# Side-chain swaps in a minibinder against a PepSY domain protein

The target was a PepSY domain-containing protein from the Burkholderia cepacia complex.

Target sequence: MQRMSVVRLVILCLACSSTHAVSKELLYSDSQKDKVVHNSGLKSEWSISRKALARHGDVYGTIDRVVLVKDKGRLFYRVYVRDGAAAPETFWIMLFDARTGKVTRNARVAEDEYWQRRDRDSRRATDRRPN

Starting binder sequence: MIKKILDKIEKNALKLIEIDRSLSEIEREIKKLAKSSKSKKRAERLLRILKILRVIIKILKIAYAYLEDFLNGGGGSPSSFFFSDDDDDYYQ

The two are predicted to dock like this:
Amino acid sequence: MQRMSVVRLVILCLACSSTHAVSKELLYSDSQKDKVVHNSGLKSEWSISRKALARHGDVYGTIDRVVLVKDKGRLFYRVYVRDGAAAPETFWIMLFDARTGKVTRNARVAEDEYWQRRDRDSRRATDRRPN
Amino acid sequence: MIKKILDKIEKNALKLIEIDRSLSEIEREIKKLAKSSKSKKRAERLLRILKILRVIIKILKIAYAYLEDFLNGGGGSPSSFFFSDDDDDYYQ
């Protein structure tokens, strides 16, 4: 009984990570992003990109992708930025509240995870279907 | 009138970000080709050219940020160039 409860807990954890329905974010396509930003009084993508560069690399920084996501009813910019001032360069995924422009997450990630997640978001953003 | 100019600046600055991203993607592909010893020297020359081009793009992005801040300031000061007024750095 007790050992089965631990196994069920582990399976539930795996199932939760497999089923992102509870934490499912809506990722906007690039065209939907442009419409929402113009119509909703959000911080501009350029202003968010400036903040990301100011945090990571400045003139030596590279913005590799910006996507707009909605999670639990709130809008966020997710920004992929490389800090080229470091040697070797470092890879960052930032989350900004799209209304206020405040950083809500600023995570360093391994290079392979950075490109995998950036490429996944890029494919979703060029696909009009936000699921 | 000034709002329309600022909107054009922001649109063009985003295009520069897109161009820099595309150049970075080309760099990544050329680095893969550089692993071949047959084309390594040629690939390294191309990478240097791409780096120069990307530096030019980054300088233009800085110029657009400067121009935007100047136009927004009304009596704007260069003290806010390249810096966020964001005083909250919460990593949680």
């Amino acid at each position: 009984m007790q050992r089965m409860s631990v196994v069920r807990l582990v399976i539930l954890c795996l199932a939760c990570s497999s089923t992102h329905a509870v934490s499912k974010e809506l990722l906007y396509s690039d065209s939907q992003k442009d419409k929402v930003v113009h119509n909703s009084g959000l911080k501009s993508e350029w202003s968010i990109s400036r903040k990301a560069l100011a945090r990571h690399g400045d003139v030596y920084g590279t913005i590799d992708r910006v996507v707009l996501v909605k999670d639990k009813g709130r809008l966020f910019y997710r920004v992929y930025v490389r800090d080229g001032a470091a040697a070797p360069e470092t890879f960052w995924i930032m989350l900004f509240d799209a209304r206020t422009g405040k950083v809500t997450r600023n995570a360093r990630v391994a290079e392979d995870e950075y490109w995998q997640r950036r490429d996944r978001d890029s494919r979703r953003a060029t696909d009009r279907r936000p699921n | 009138m000034i709002k329309k100019i600022l909107d054009k600046i922001e649109k063009n600055a985003l295009k520069l970000i897109e161009i820099d991203r595309s150049l970075s993607e080309i760099e990544r592909e050329i680095k893969k080709l550089a692993k071949s010893s047959k084309s390594k020297k040629r690939a390294e020359r191309l990478l240097r050219i791409l780096k120069i081009l990307r530096v030019i793009i980054k300088i233009l992005k800085i110029a657009y940020a400067y121009l935007e801040d100047f136009l927004n300031g009304g009596g704007g000061s260069p003290s806010s160039f390249f810096f966020s007024d964001d005083d909250d750095d919460y990593y949680q």

All structures were computed, and every effect on binding was predicted from them rather than measured.

## Candidate 1

The starting binder served as the template, and received glutamine in place of Asp20, a first-helix residue that grazed target Gly61 and Thr62. The model indicated impaired binding. No reliable complex emerged, which the aspartate's faint contacts did not explain.

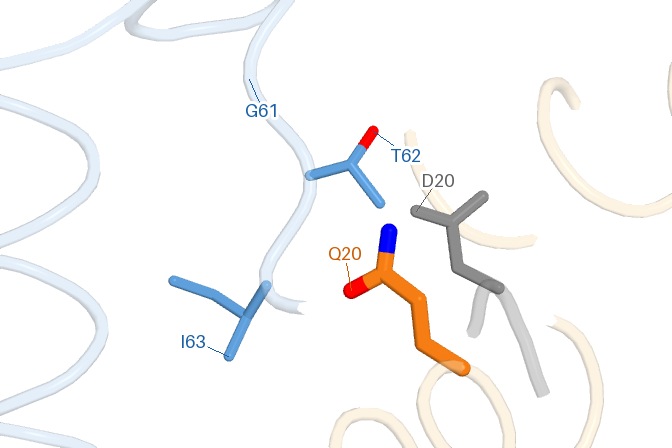
Glutamine (orange) in place of Asp20 (gray), with target Gly61, Thr62 and Ile63 (blue). Each close-up shows one of several predicted models, with close polar atoms joined by dashes; the text counts only contacts that most of the models share.

## Candidate 2

Leucine was put in place of Ile62, which rested against target Val59 from the second helix, and methionine in place of Gln92, a tail residue without a steady partner. Under these swaps, predicted binding was essentially unaffected. Leu62 still met Val59 and Met92 stayed free, suggesting that either hydrophobic isomer suited position 62.

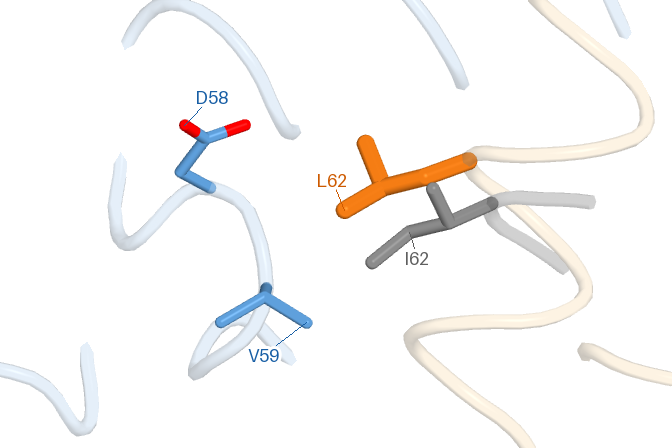
Leucine in place of Ile62, with target Asp58 and Val59.

## Candidate 3

This candidate had tyrosine in place of Asp20, near target Gly61 and Thr62, and tryptophan in place of Glu25, the first-helix salt-bridge partner of target Arg118. The template was predicted to be the far better binder. The candidate could not be placed with confidence; added bulk or the loss of either negative charge might have been responsible.

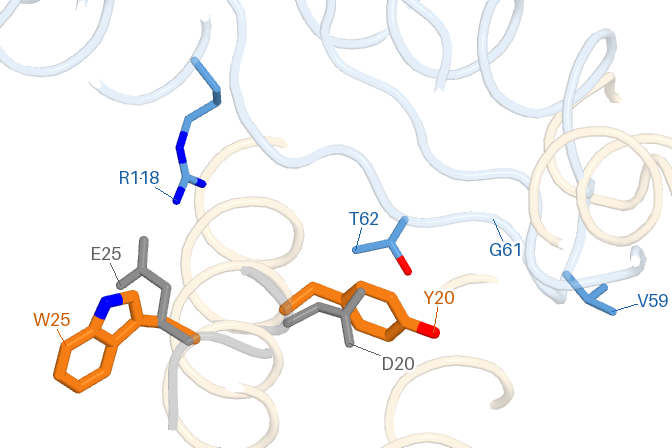
Tyrosine in place of Asp20 and tryptophan in place of Glu25, overlaid on the template's pose, with target Val59, Gly61, Thr62 and Arg118.

## Candidate 4

Phenylalanine went in place of Leu14, which lay against target Glu45 and Trp46 from the first helix, and alanine in place of Glu25, which paired with target Arg118. The model reported severely impaired binding. No dependable arrangement was found. Alanine could not preserve the salt bridge, a plausible cause, although the swaps were not separated.

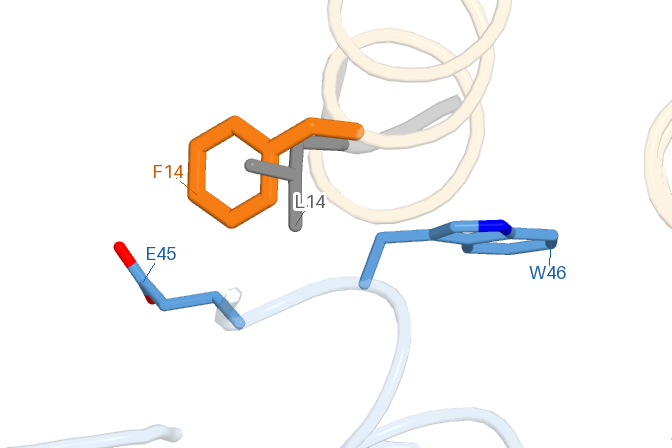
Phenylalanine in place of Leu14, with target Glu45 and Trp46.

## Candidate 5

Glutamine was tried in place of Arg28, a first-helix residue that leaned on target Trp115 close to the like charge of Arg118. With this swap, computed binding was about the same. Gln28 kept the Trp115 contact, and binder Phe81 reached target Asp58. Relieving the charge repulsion apparently mattered little.

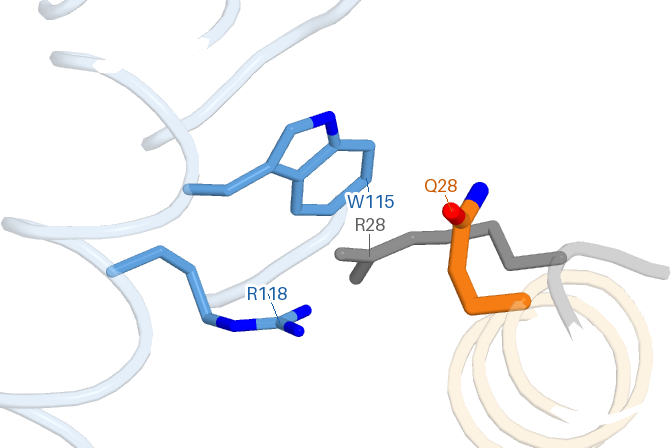
Glutamine in place of Arg28, with target Trp115 and Arg118.

## Candidate 6

The second helix received arginine in place of Glu68 and asparagine in place of Asp69. Both acids had formed salt bridges with target Arg50, and Glu68 had also hydrogen-bonded to target Trp46. The template was expected to remain the better binder. The candidate's position was uncertain, probably because Arg50 had lost its acidic partners and faced another positive charge.

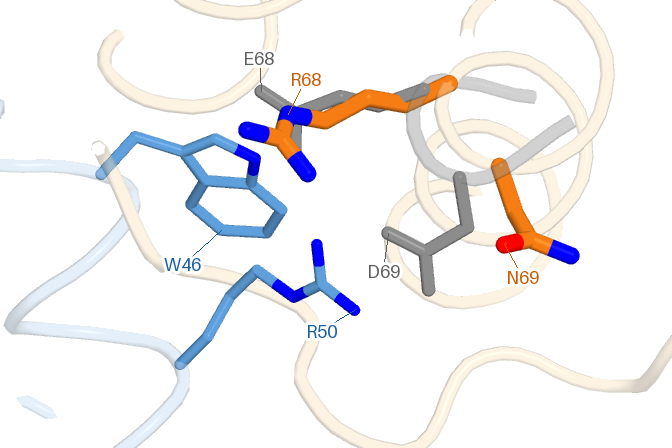
Arginine in place of Glu68 and asparagine in place of Asp69, overlaid on the template's pose, with target Trp46 and Arg50.

## Candidate 7

Phenylalanine was introduced in place of Glu10, which hydrogen-bonded to target Ser44 and touched Trp46 from the first helix. The prediction was weaker binding. No convincing complex formed in the model, perhaps because a phenyl ring could not accept the serine's hydrogen bond.

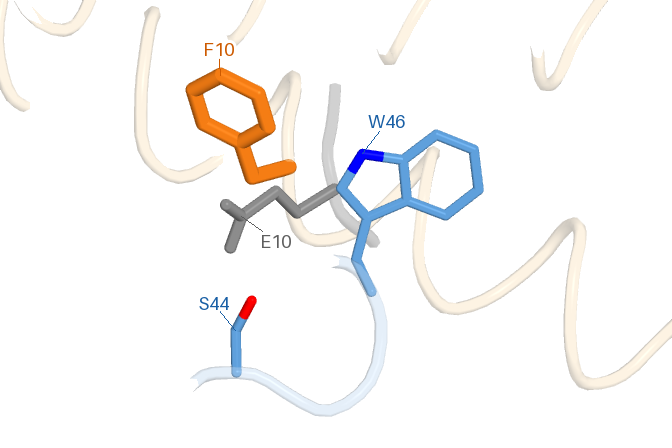
Phenylalanine in place of Glu10, with target Ser44 and Trp46.

## Candidate 8

The tail received tyrosine in place of Asp88 and leucine in place of Tyr91, neither of which had touched the target consistently. Under this pair, modelled binding was little changed. Tyr88 settled against target Arg55 while Leu91 remained unengaged, so the added peripheral contact seemed to be worth little.

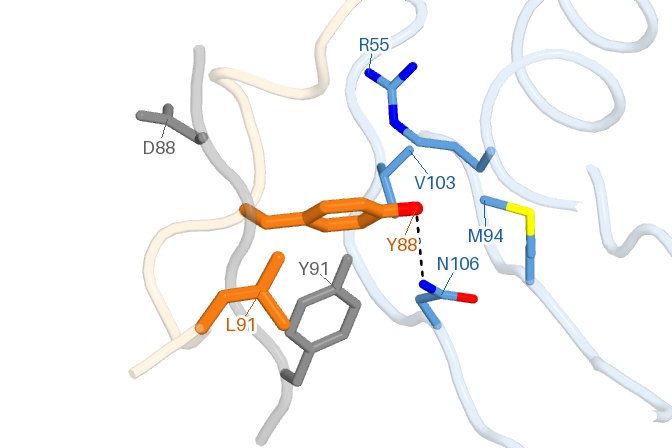
Tyrosine in place of Asp88 and leucine in place of Tyr91, with the template overlaid on the new pose beside target Arg55, Met94, Val103 and Asn106.

## Candidate 9

Histidine went in place of Leu14, which contacted target Glu45 and Trp46, and glutamate in place of Asp69, which paired with target Arg50. The template was predicted to outperform this candidate by a wide margin. No trustworthy pose resulted. A polar ring may have suited the Trp46 surface poorly, or the longer acid may have disturbed the salt bridge.

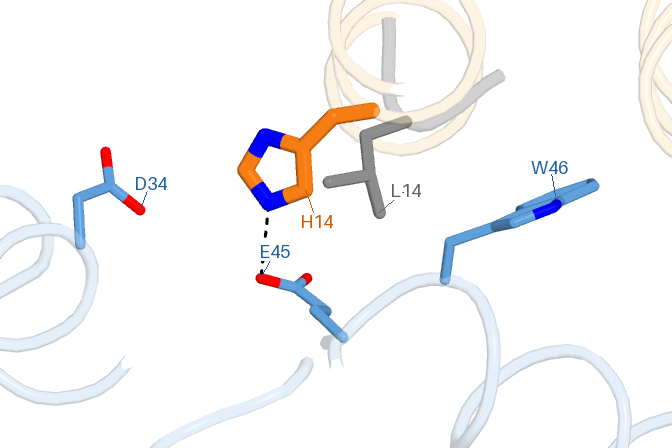
Histidine in place of Leu14, with target Asp34, Glu45 and Trp46.

## Candidate 10

The only swap was glutamine in place of Glu68, the partner of target Trp46 and Arg50. The model indicated essentially unaltered binding, and the template was retained. Gln68 hydrogen-bonded to both residues. A neutral amide therefore appeared sufficient, at least while binder Asp69 supplied a charge for Arg50.

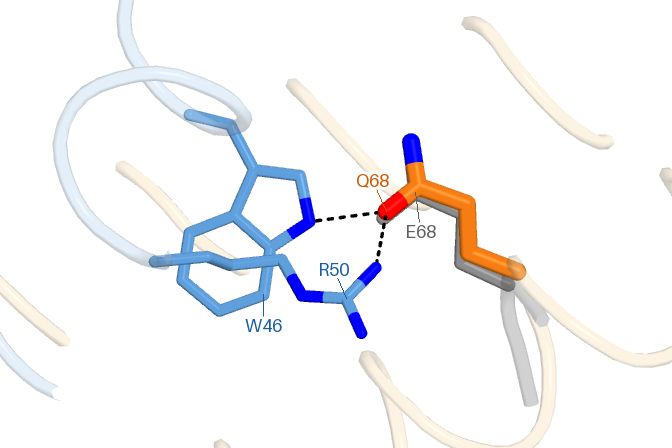
Glutamine in place of Glu68, with target Trp46 and Arg50.

## Candidate 11

Valine was put in place of Ile17, which lay against target Trp46 and Ile63 from the first helix. Under this swap, predicted binding was better, and the candidate became the template. Val17 kept both partners, the binder shifted, and its Phe81 met target Asp58. Removing one carbon may have let the helix seat more comfortably while preserving the hydrophobic contact.

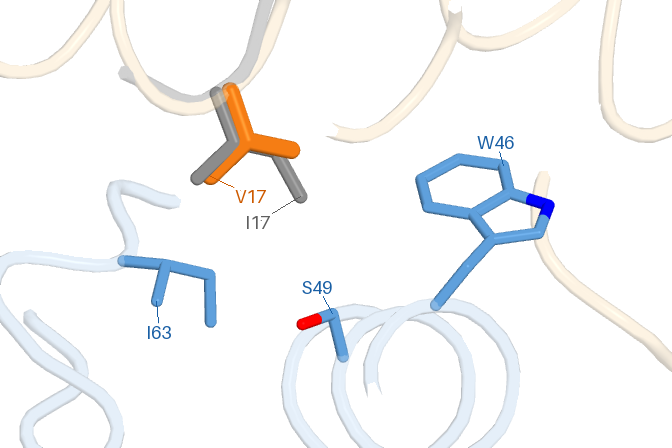
Valine in place of Ile17, with target Trp46, Ser49 and Ile63.

## Candidate 12

The Val17 template received histidine in place of Ala65, which sat against target Arg50 from the second helix, and proline in place of Asp86, a tail residue with no lasting contact. The template was expected to bind far better. The candidate found no credible pose. Histidine may have crowded Arg50, although a tail stiffened by proline could also have contributed.

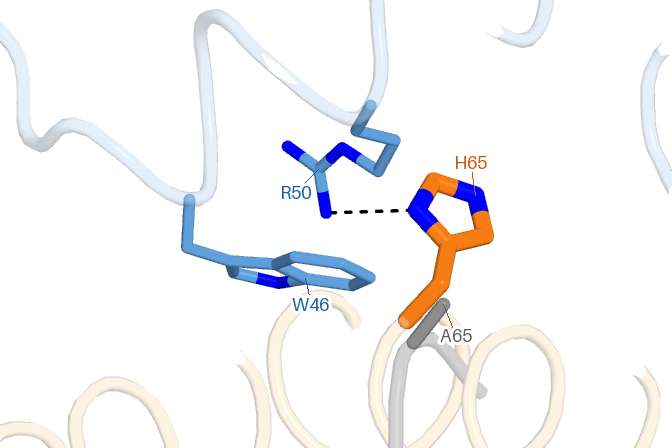
Histidine in place of Ala65, with target Trp46 and Arg50.

## Candidate 13

Lysine went in place of Ala65, beside target Arg50, and glutamate in place of Gln92, which brushed target Arg55. The model reported greatly impaired binding and left the complex unresolved. Lysine brought both bulk and a like charge toward Arg50. Together with the histidine result, this suggested limited room at position 65, though neither swap was tested alone.

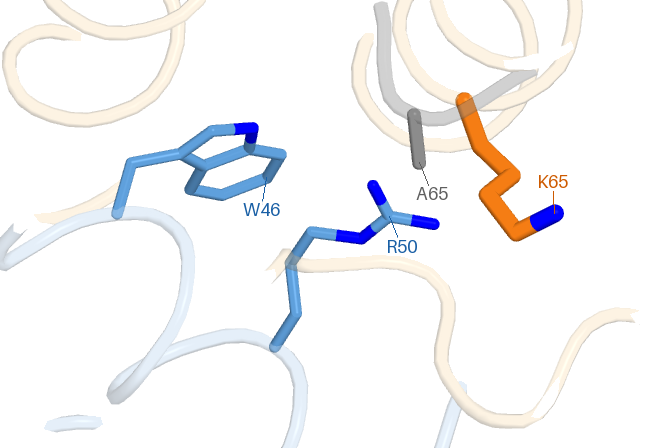
Lysine in place of Ala65, overlaid on the template's pose, with target Trp46 and Arg50.

## Candidate 14

Serine was tried in place of Asp20, still only lightly touching target Gly61 and Thr62. With this swap, computed binding was much worse. No reliable pose was obtained. Small and large replacements had now both fared poorly, pointing to the aspartate itself rather than to size, for reasons the contacts did not reveal.

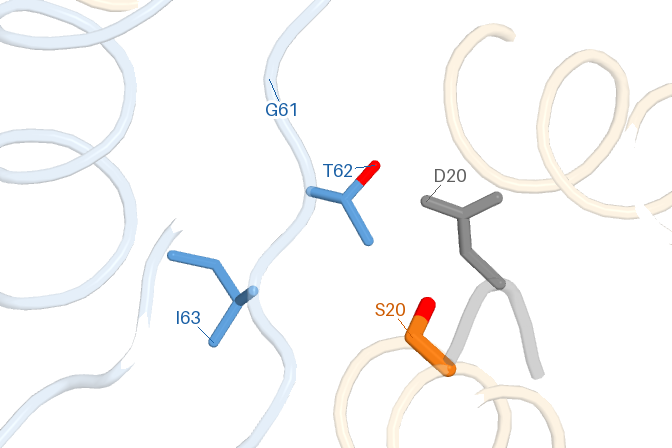
Serine in place of Asp20, with target Gly61, Thr62 and Ile63.

## Candidate 15

The tail received glutamate in place of Phe82 and tryptophan in place of Tyr91. Phe82 had nestled among target Trp46, Arg50, Leu53 and Asp58, with a backbone hydrogen bond to Arg50, while Tyr91 had come to rest on target Arg55 and Val103. The template was predicted to be the better binder.

Glu82 held no steady contact, and Trp91 only skimmed target Asn106 and Ala107. The binder moved, separating its Leu14 from target Trp46 and its Phe81 from target Asp58. Loss of the Phe82 ring was the likelier cause, since a carboxylate could hardly replace its nonpolar surface, but that swap was not isolated.

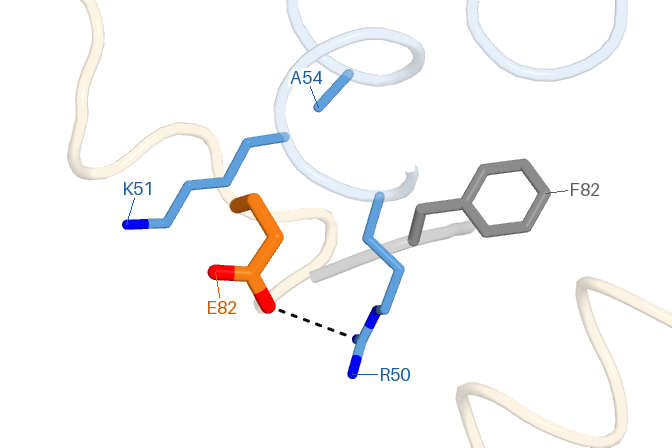
Glutamate in place of Phe82, with the template overlaid on the new pose beside target Arg50, Lys51 and Ala54.

## Candidate 16

This candidate had phenylalanine in place of Leu14, which contacted target Glu45 and Trp46, and methionine in place of Lys61, a second-helix residue that grazed target Trp46, Leu53 and Gly61. The model indicated improved binding, and both swaps entered the template.

Phe14 kept the leucine's partners and reached target Val66, Met61 lay against Trp46, and binder Glu10 drew close to target Ser44. Fuller hydrophobic coverage around Trp46 probably helped, although neither swap could be credited alone. The result also cast suspicion on the loss of Glu25 in candidate 4, which had carried Phe14 on the earlier template.

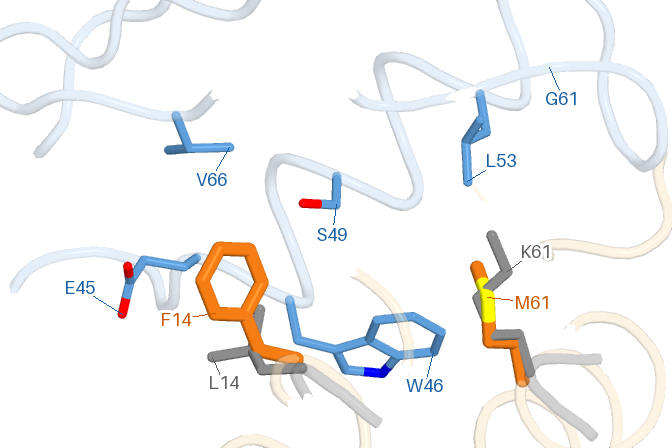
Phenylalanine in place of Leu14 and methionine in place of Lys61, with target Glu45, Trp46, Ser49, Leu53, Gly61 and Val66.

## Candidate 17

Isoleucine went in place of Arg21, which touched target Asp64 from the first helix near the like charge of Arg65. It was combined with glutamine in place of Glu68, the partner of target Trp46 and Arg50. Under these swaps, predicted binding was better, and both were kept.

Ile21 fitted against target Ile63, Asp64 and Arg65, while Gln68 hydrogen-bonded to Trp46 and Arg50. Binder Ser24 gained a hydrogen bond to target Asp64, Glu25 nestled against target Arg118, and Arg28 formed a salt bridge with target Asp119. Binder Arg54 lost its hydrogen bond to target Thr62. Because Gln68 alone had made little difference on an earlier template, Ile21 probably drove the gain, exchanging charge repulsion for nonpolar contact.

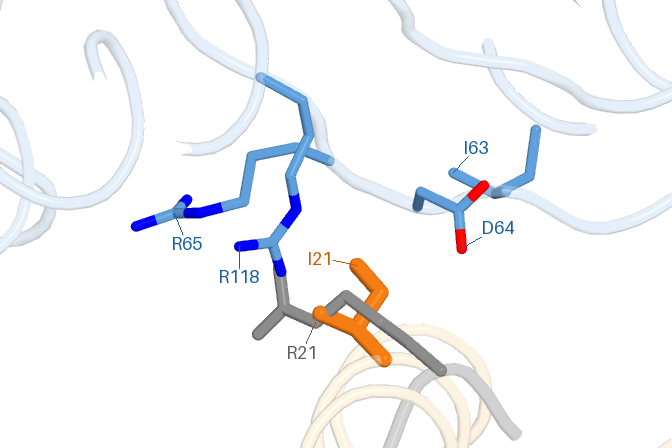
Isoleucine in place of Arg21, with target Ile63, Asp64, Arg65 and Arg118.

## What the predictions favored

Candidate 17 was the best design overall, carrying Phe14, Val17, Ile21, Met61 and Gln68. Its modelled interface was confident, and it was predicted to bind far better than the starting design.

Final binder sequence: MIKKILDKIEKNAFKLVEIDISLSEIEREIKKLAKSSKSKKRAERLLRILKILRVIIKILMIAYAYLQDFLNGGGGSPSSFFFSDDDDDYYQ

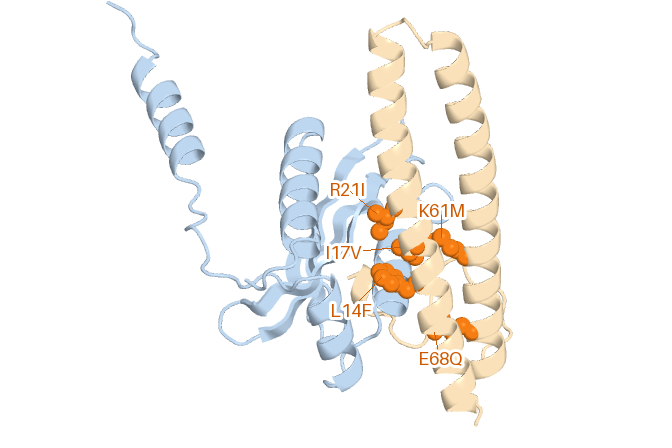
The final complex, with the target pale blue, the binder pale orange and the side chains that differ from the start as orange spheres.

The predictions favored hydrophobic side chains around target Trp46 and Ile63: phenylalanine at binder position 14 together with methionine at 61, compact valine at 17, isoleucine at 21, and the Phe82 ring in the tail. Leucine and isoleucine served equally at 62, against target Val59.

Around this core, they favored retaining binder Glu10 for target Ser44, Glu25 for target Arg118 and Asp69 for target Arg50, with either glutamate or glutamine at 68. Binder Asp20 was best left alone despite its sparse contacts.

The features to avoid, inferred largely from paired swaps, were bulk at binder position 65, positive charge facing target Arg50 or Arg65, and polar replacements at 14 or 82. Swaps toward the tip of the tail offered no evident predicted benefit.